Engineer: The target is a putative HTH-type transcriptional regulator from Pseudomonadota: MRRTCLKNAKCPVARSLDTVGDWWTLLIVRDALKGACRFGEFQKSLGLAKNILSARLRTMVENGILELQPAADGSPHNEYHLTASGAQLQLVLVALRQWGERNLFEQGEPMMVMLDKESGQPVQRLQLTSQDGRMLTPADVHVKEGAANAPLKKSKQTRARQAR

The starting design is an 82-residue minibinder: MSEEEYKEIMKKRIKEIEEIIEIAMKQDSEEAVKKVLTDEQRKIYESLDDDTFDFIDSLAIEEKYYSDDDKYKQYEAFLNEQ

In silico complex, binder last:
Amino acid sequence: MRRTCLKNAKCPVARSLDTVGDWWTLLIVRDALKGACRFGEFQKSLGLAKNILSARLRTMVENGILELQPAADGSPHNEYHLTASGAQLQLVLVALRQWGERNLFEQGEPMMVMLDKESGQPVQRLQLTSQDGRMLTPADVHVKEGAANAPLKKSKQTRARQAR
Amino acid sequence: MSEEEYKEIMKKRIKEIEEIIEIAMKQDSEEAVKKVLTDEQRKIYESLDDDTFDFIDSLAIEEKYYSDDDKYKQYEAFLNEQ
């Protein structure tokens, strides 16, 4: 599916979608967070044709979401592992999951649930808070143009975008 | 067949596979891949198992400018571990 290019958008959501806004990228991240790291594991989980999966994995490596590593067991296969940047997408997936749970399932419908391994309880709902700790609703925020305040680390993400 | 002839055959095969992979990655479906490939390329593409396809593609990701000799050595090692 062809997408409008958003990589220079001022909106961080729009810019993020240039990277993760296709159907497969976030699902590959989901599987990687669960321990998948080999092509065959992603393919078996997602049912993708090899050309589609290969193109997506290549793009994710180029964008700094995944990196290739030698197999831990010494086999000749490469493994695709989440980078630090890629691992930060975990909270994006949790937010997306929680939205889907609330809006896309009928009462009583079977659903995959995310549980805390230690307690066995569902993961707590994500909450937006102010810097002084108040809970914020959508009415409590507004968006305006500003300058980026936090310096980006000169790390794998920056170099990956420049490797073109 | 001599060792040198075998190496040249394998280097040529790697280049053929690399070309097929680059074509395939631009397509939106498996059917689109099969339509744009020649009959000879399609036979090669359909014969590639998924691990071999991924391995050859990963050489391009990891080191964009491997020499033909380096690619041959990497691919030969991969085949011997199958």

Where do they meet?

Analyst: Mainly where binder helices 1 and 4 lie against a helical patch of the target that includes F39, K50, N51, S54 and R58. Helix 4 also reaches the target's strand residues L68, N78 and Y80, and helix 5 rests on its loop at P76. All structures and binding effects here come from a model's scored predictions, not from measurement.

Engineer: What does D57L do? Binder D57 forms a salt bridge with target R58.

Analyst: It is predicted to be tolerated, without gain, so the start remains the current lead. Leucine packs against target F39 and S54, which may offset the lost charge pair.

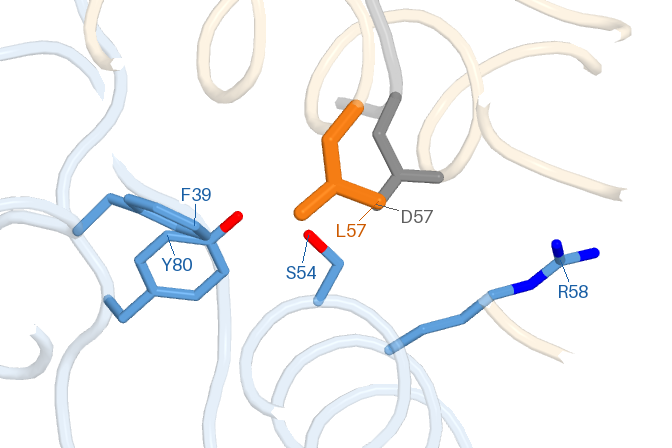
D57L beside target F39, S54, R58 and Y80, with the old side chain gray, the new one orange and target residues blue. Each close-up shows one of several predicted models, with close polar atoms joined by dashes; the text follows the consensus of the predictions, so the two can differ.

Engineer: And S58D/F78W? Binder S58 touches target L68 and hydrogen-bonds to N78, while binder F78 rests on target P76.

Analyst: That design is inferior by the score and has no reliable pose. A charge beside nonpolar L68 or a larger ring at P76 could be responsible.

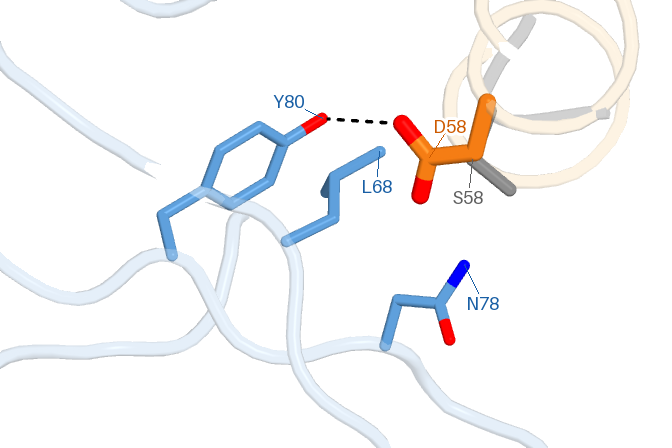
S58D with target L68, N78 and Y80.

Engineer: What about E22D/F53V? Binder E22 pairs with target R58, and binder F53 lies against target K50, N51 and S54.

Analyst: Computed binding goes down sharply, and the binder's placement is uncertain. Both replacements shorten a side chain, so either may leave its partners out of reach.

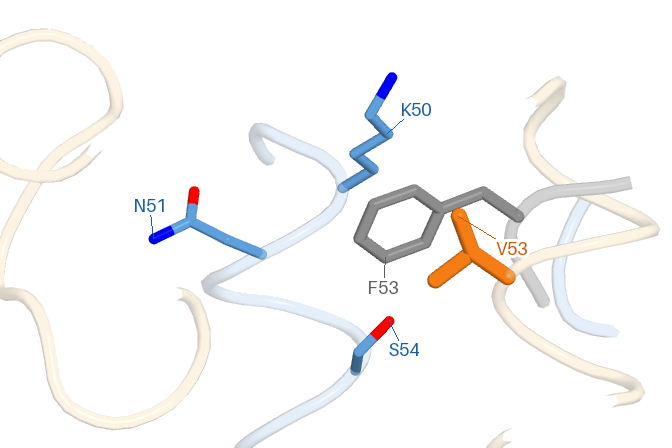
F53V with target K50, N51 and S54.

Engineer: In helix 1, M25 contacts target A55 and R58. How does M25W fare?

Analyst: It is predicted to be very damaging. No dependable pose emerges, but a rigid indole probably cannot fit where flexible methionine does.

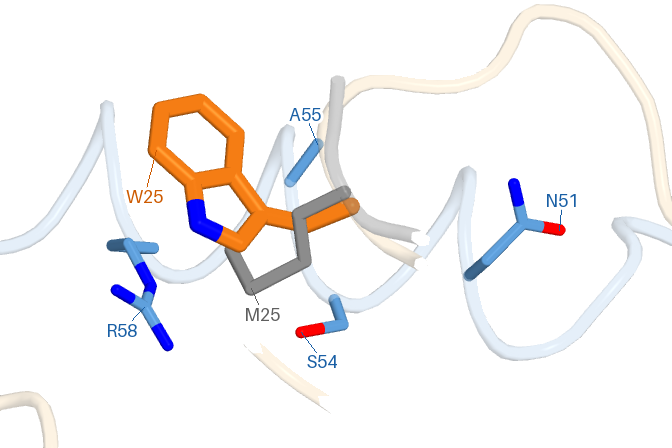
M25W with target N51, S54, A55 and R58.

Engineer: Take F53W/E62L, both in helix 4. F53 sits on target K50, N51 and S54, while E62 only grazes target L68 and N78.

Analyst: This comes out ahead in the prediction and becomes the current lead. W53 keeps those partners, adds target F39 and hydrogen-bonds to S54, while L62 packs against L68. Binder D54 loses target Y80. The broader ring with its NH donor and the nonpolar leucine may both help, but this design cannot separate them.

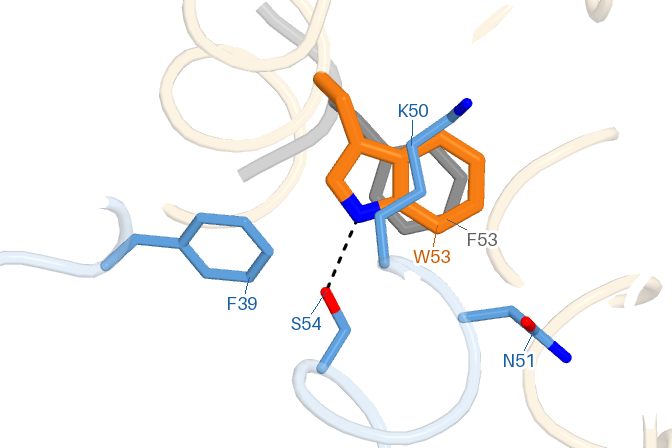
F53W with target F39, K50, N51 and S54.

Engineer: From there, what about W53F/D54E? W53 has the contacts just described, and binder D54 touches target F39.

Analyst: It comes out behind in the prediction. E54 gains a hydrogen bond to target Y80, but F53 reaches only K50 and N51. Losing the indole's contacts plausibly outweighs the new bond.

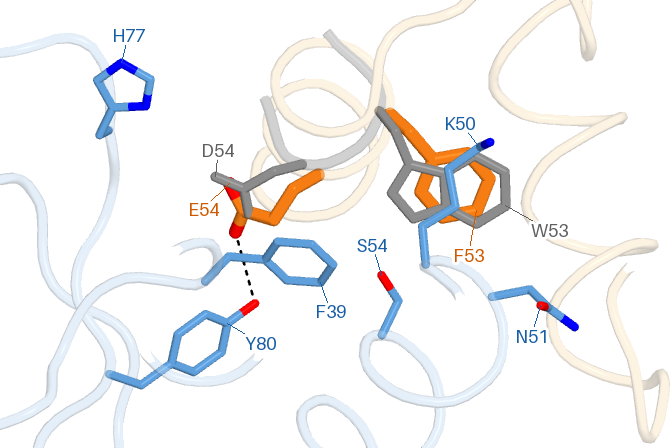
W53F/D54E with target F39, K50, N51, S54, H77 and Y80.

Engineer: And A24L/L48Q? The backbone of binder A24 hydrogen-bonds to target N51, and loop residue L48 brushes target K50.

Analyst: The pair is predicted to destabilize the complex greatly, leaving no trustworthy pose. Leucine may crowd the close backbone approach to N51, though L48Q could contribute.

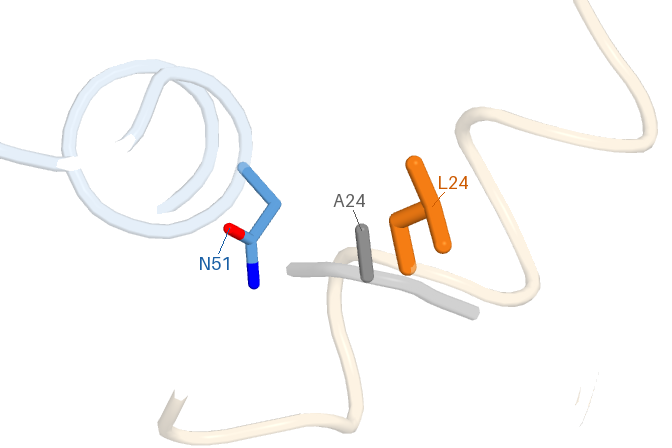
A24L with target N51.

Engineer: What of D50E/S58F? Binder D50 hydrogen-bonds to target Q43 and pairs with K50, and binder S58 sits against target N78.

Analyst: It is far inferior by the score, with the geometry unresolved. Phenylalanine may be too bulky for the serine's space, or the longer acid may misalign its polar contacts.

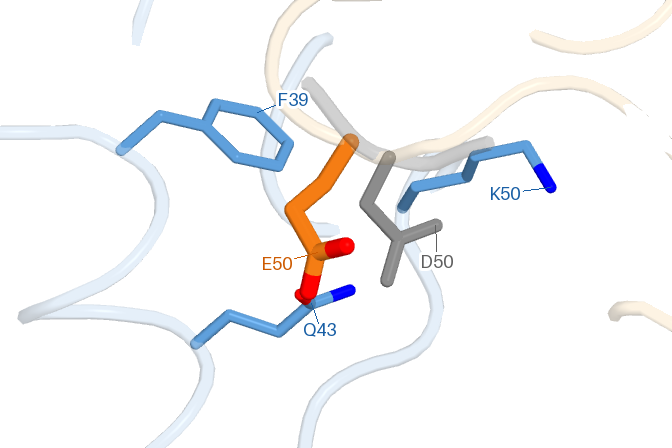
D50E with target F39, Q43 and K50.

Engineer: How about A24S/S58I, at the binder positions facing target N51 and N78?

Analyst: Computed binding drops steeply, again without a credible pose. Branched isoleucine may crowd the strand, or position 24 may disfavor even a small polar group. Neither replacement is isolated.

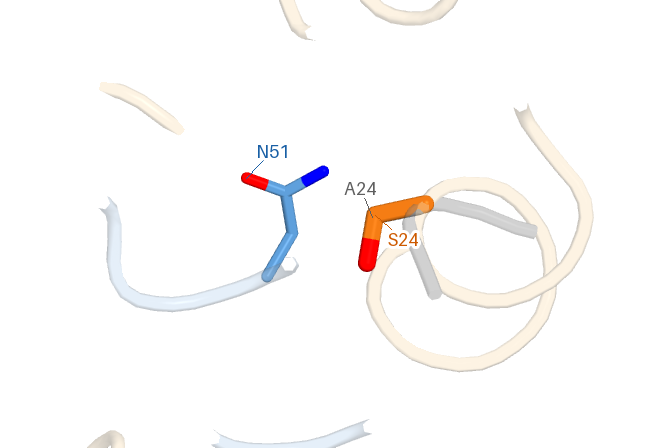
A24S laid onto the earlier design's pose, with target N51.

Engineer: Consider I21L/M25Q. Binder I21 skims target R58, and M25 packs against target S54, A55 and R58.

Analyst: That falls far behind in the prediction. L21 makes no lasting contact, while Q25 keeps the packing and adds hydrogen bonds to S54 and R58. Binder E30 loses a salt bridge to target K50, but the contacts hardly explain so large a drop. Burying a polar amide may be costly.

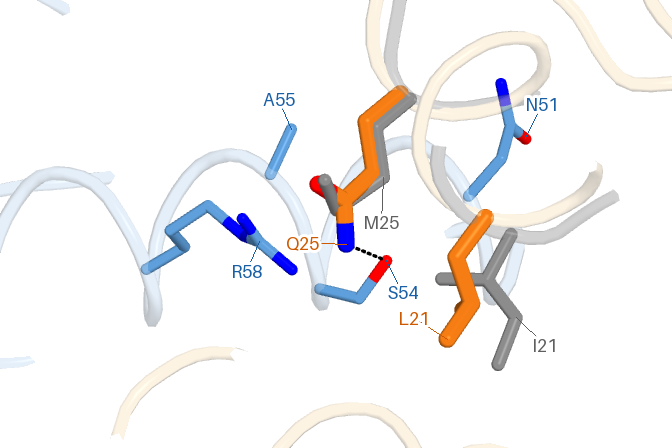
I21L/M25Q with target N51, S54, A55 and R58.

Engineer: Binder loop residue D28 has only glancing contact with target I52. What does D28E do?

Analyst: Computed binding is essentially unchanged, and the current lead stays. E28 is just as peripheral. Binder E30 and D50 lose their salt bridges to target K50, suggesting that those matter little.

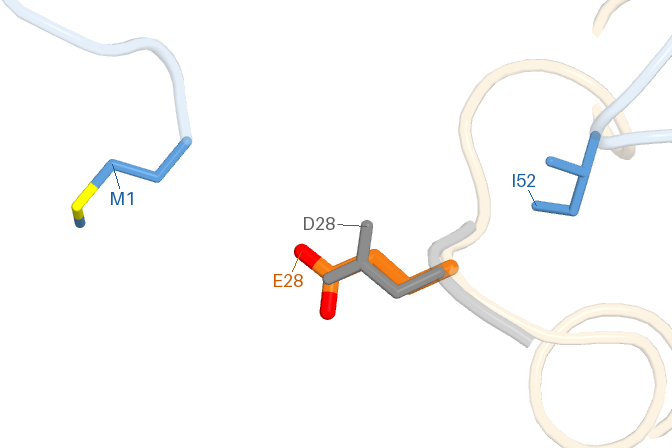
D28E with target M1 and I52.

Engineer: What about D57L on this background? Here D57 hydrogen-bonds to target S54 and pairs with R58.

Analyst: It is predicted to be advantageous and joins the current lead. L57 packs against target F39 and S54. Binder I61 gains target V61, and binder Y65 bonds to the backbone of target Q157. Since the same replacement is neutral in the starting design, leucine may pay off by forming a nonpolar cluster with W53 around F39.

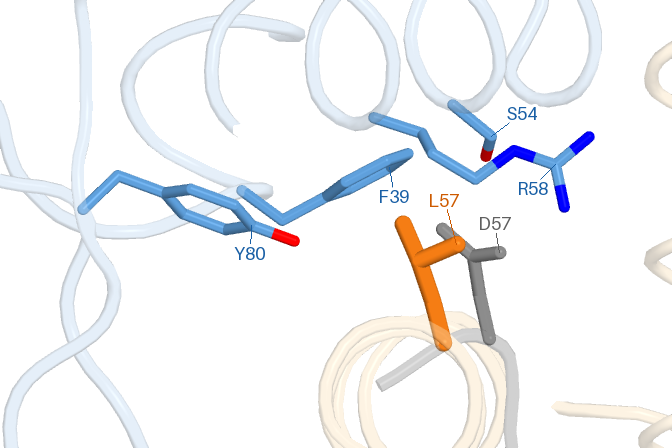
D57L with target F39, S54, R58 and Y80.

Engineer: And W53F alone? W53 now touches target F39 and K50 and hydrogen-bonds to S54.

Analyst: It is predicted to be severely damaging. Of those partners, phenylalanine retains only K50. This isolates the value of tryptophan here, probably its reach to F39 and its ring NH.

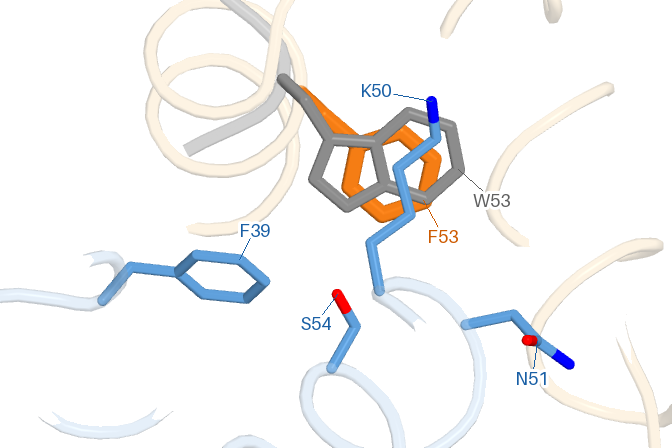
W53F with target F39, K50, N51 and S54.

Engineer: In helix 5, E81 leans on target P76. How does E81K compare?

Analyst: It is level by the score and is not kept. Lysine only brushes target G74 and P76, so charge here seems unimportant.

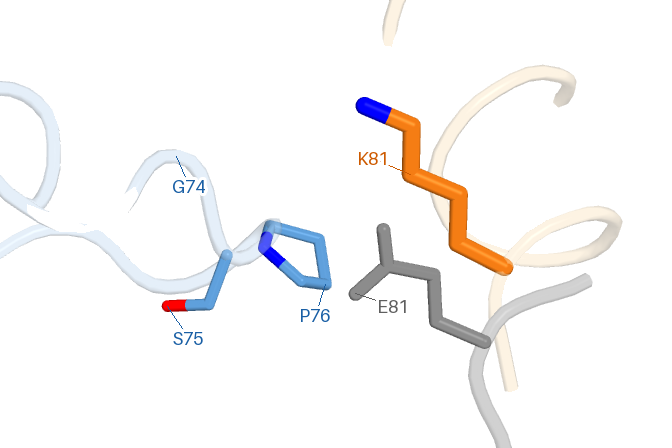
E81K with target G74, S75 and P76.

Engineer: What about F55L/E81S? Both binder residues contact target P76.

Analyst: The pair is predicted to stabilize the complex and is carried forward. S81 still meets P76, L55 scarcely reaches P76 and N78, and binder D51 gains a salt bridge to target R38. Smaller side chains may let helix 4 settle differently, though neither replacement can take sole credit.

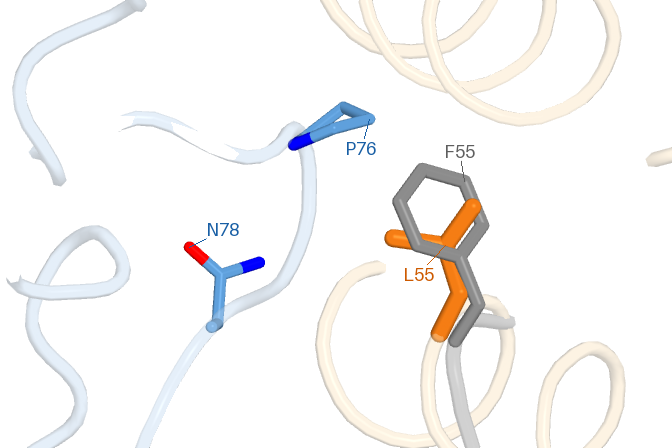
F55L with target P76 and N78.

Engineer: And A24T/D54I? A24 bonds through its backbone to target N51, while binder D54 pairs with target R38 and touches F39.

Analyst: Computed binding goes down a long way, and no pose is convincing. Branched threonine may disturb the approach to N51, and isoleucine cannot supply the charge for R38. Either could account for it.

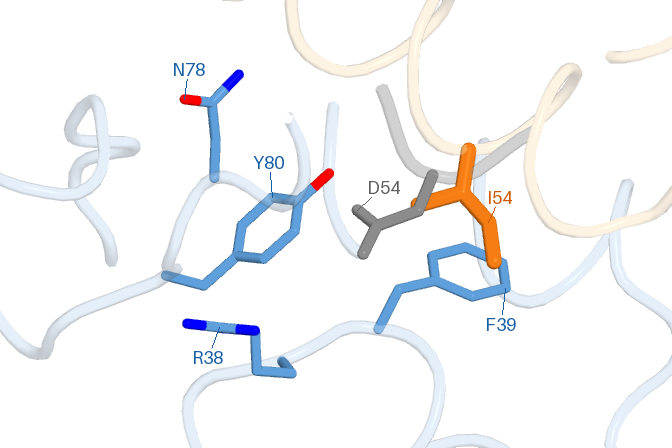
D54I with target R38, F39, N78 and Y80.

Engineer: Which design is best overall?

Analyst: The one carrying F53W/F55L/D57L/E62L/E81S, which is far superior to the start by the score and has a confidently predicted interface: MSEEEYKEIMKKRIKEIEEIIEIAMKQDSEEAVKKVLTDEQRKIYESLDDDTWDLILSLAILEKYYSDDDKYKQYEAFLNSQ

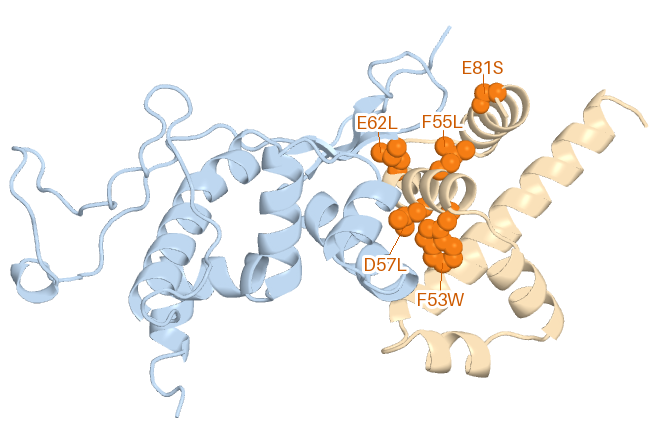
The final complex, with the target pale blue, the binder pale orange and side chains that differ from the start as orange spheres.

Engineer: So what does this target want from a binder?

Analyst: The predictions favor a nonpolar center on helix 4, with tryptophan at 53 and leucine at 57 both meeting target F39 and S54. Those have the most direct support. Binder I61 and L62 extend the packing to target L68. Around this center, binder acids meet target arginines: E22 with R58, D51 and D54 with R38, and D70 with R159. Binder Y65 and Y66 hold the target's Q157 to A160 loop, and helix 5 covers P76, where the smaller binder pair L55 and S81 is favored.

The predictions also favor keeping flexible methionine at binder position 25, alanine at 24 and serine at 58, although the evidence for those two small residues comes only from paired replacements. They argue against added bulk at these three positions, against shrinking residue 53, and against assuming that extra hydrogen bonds mean a better design.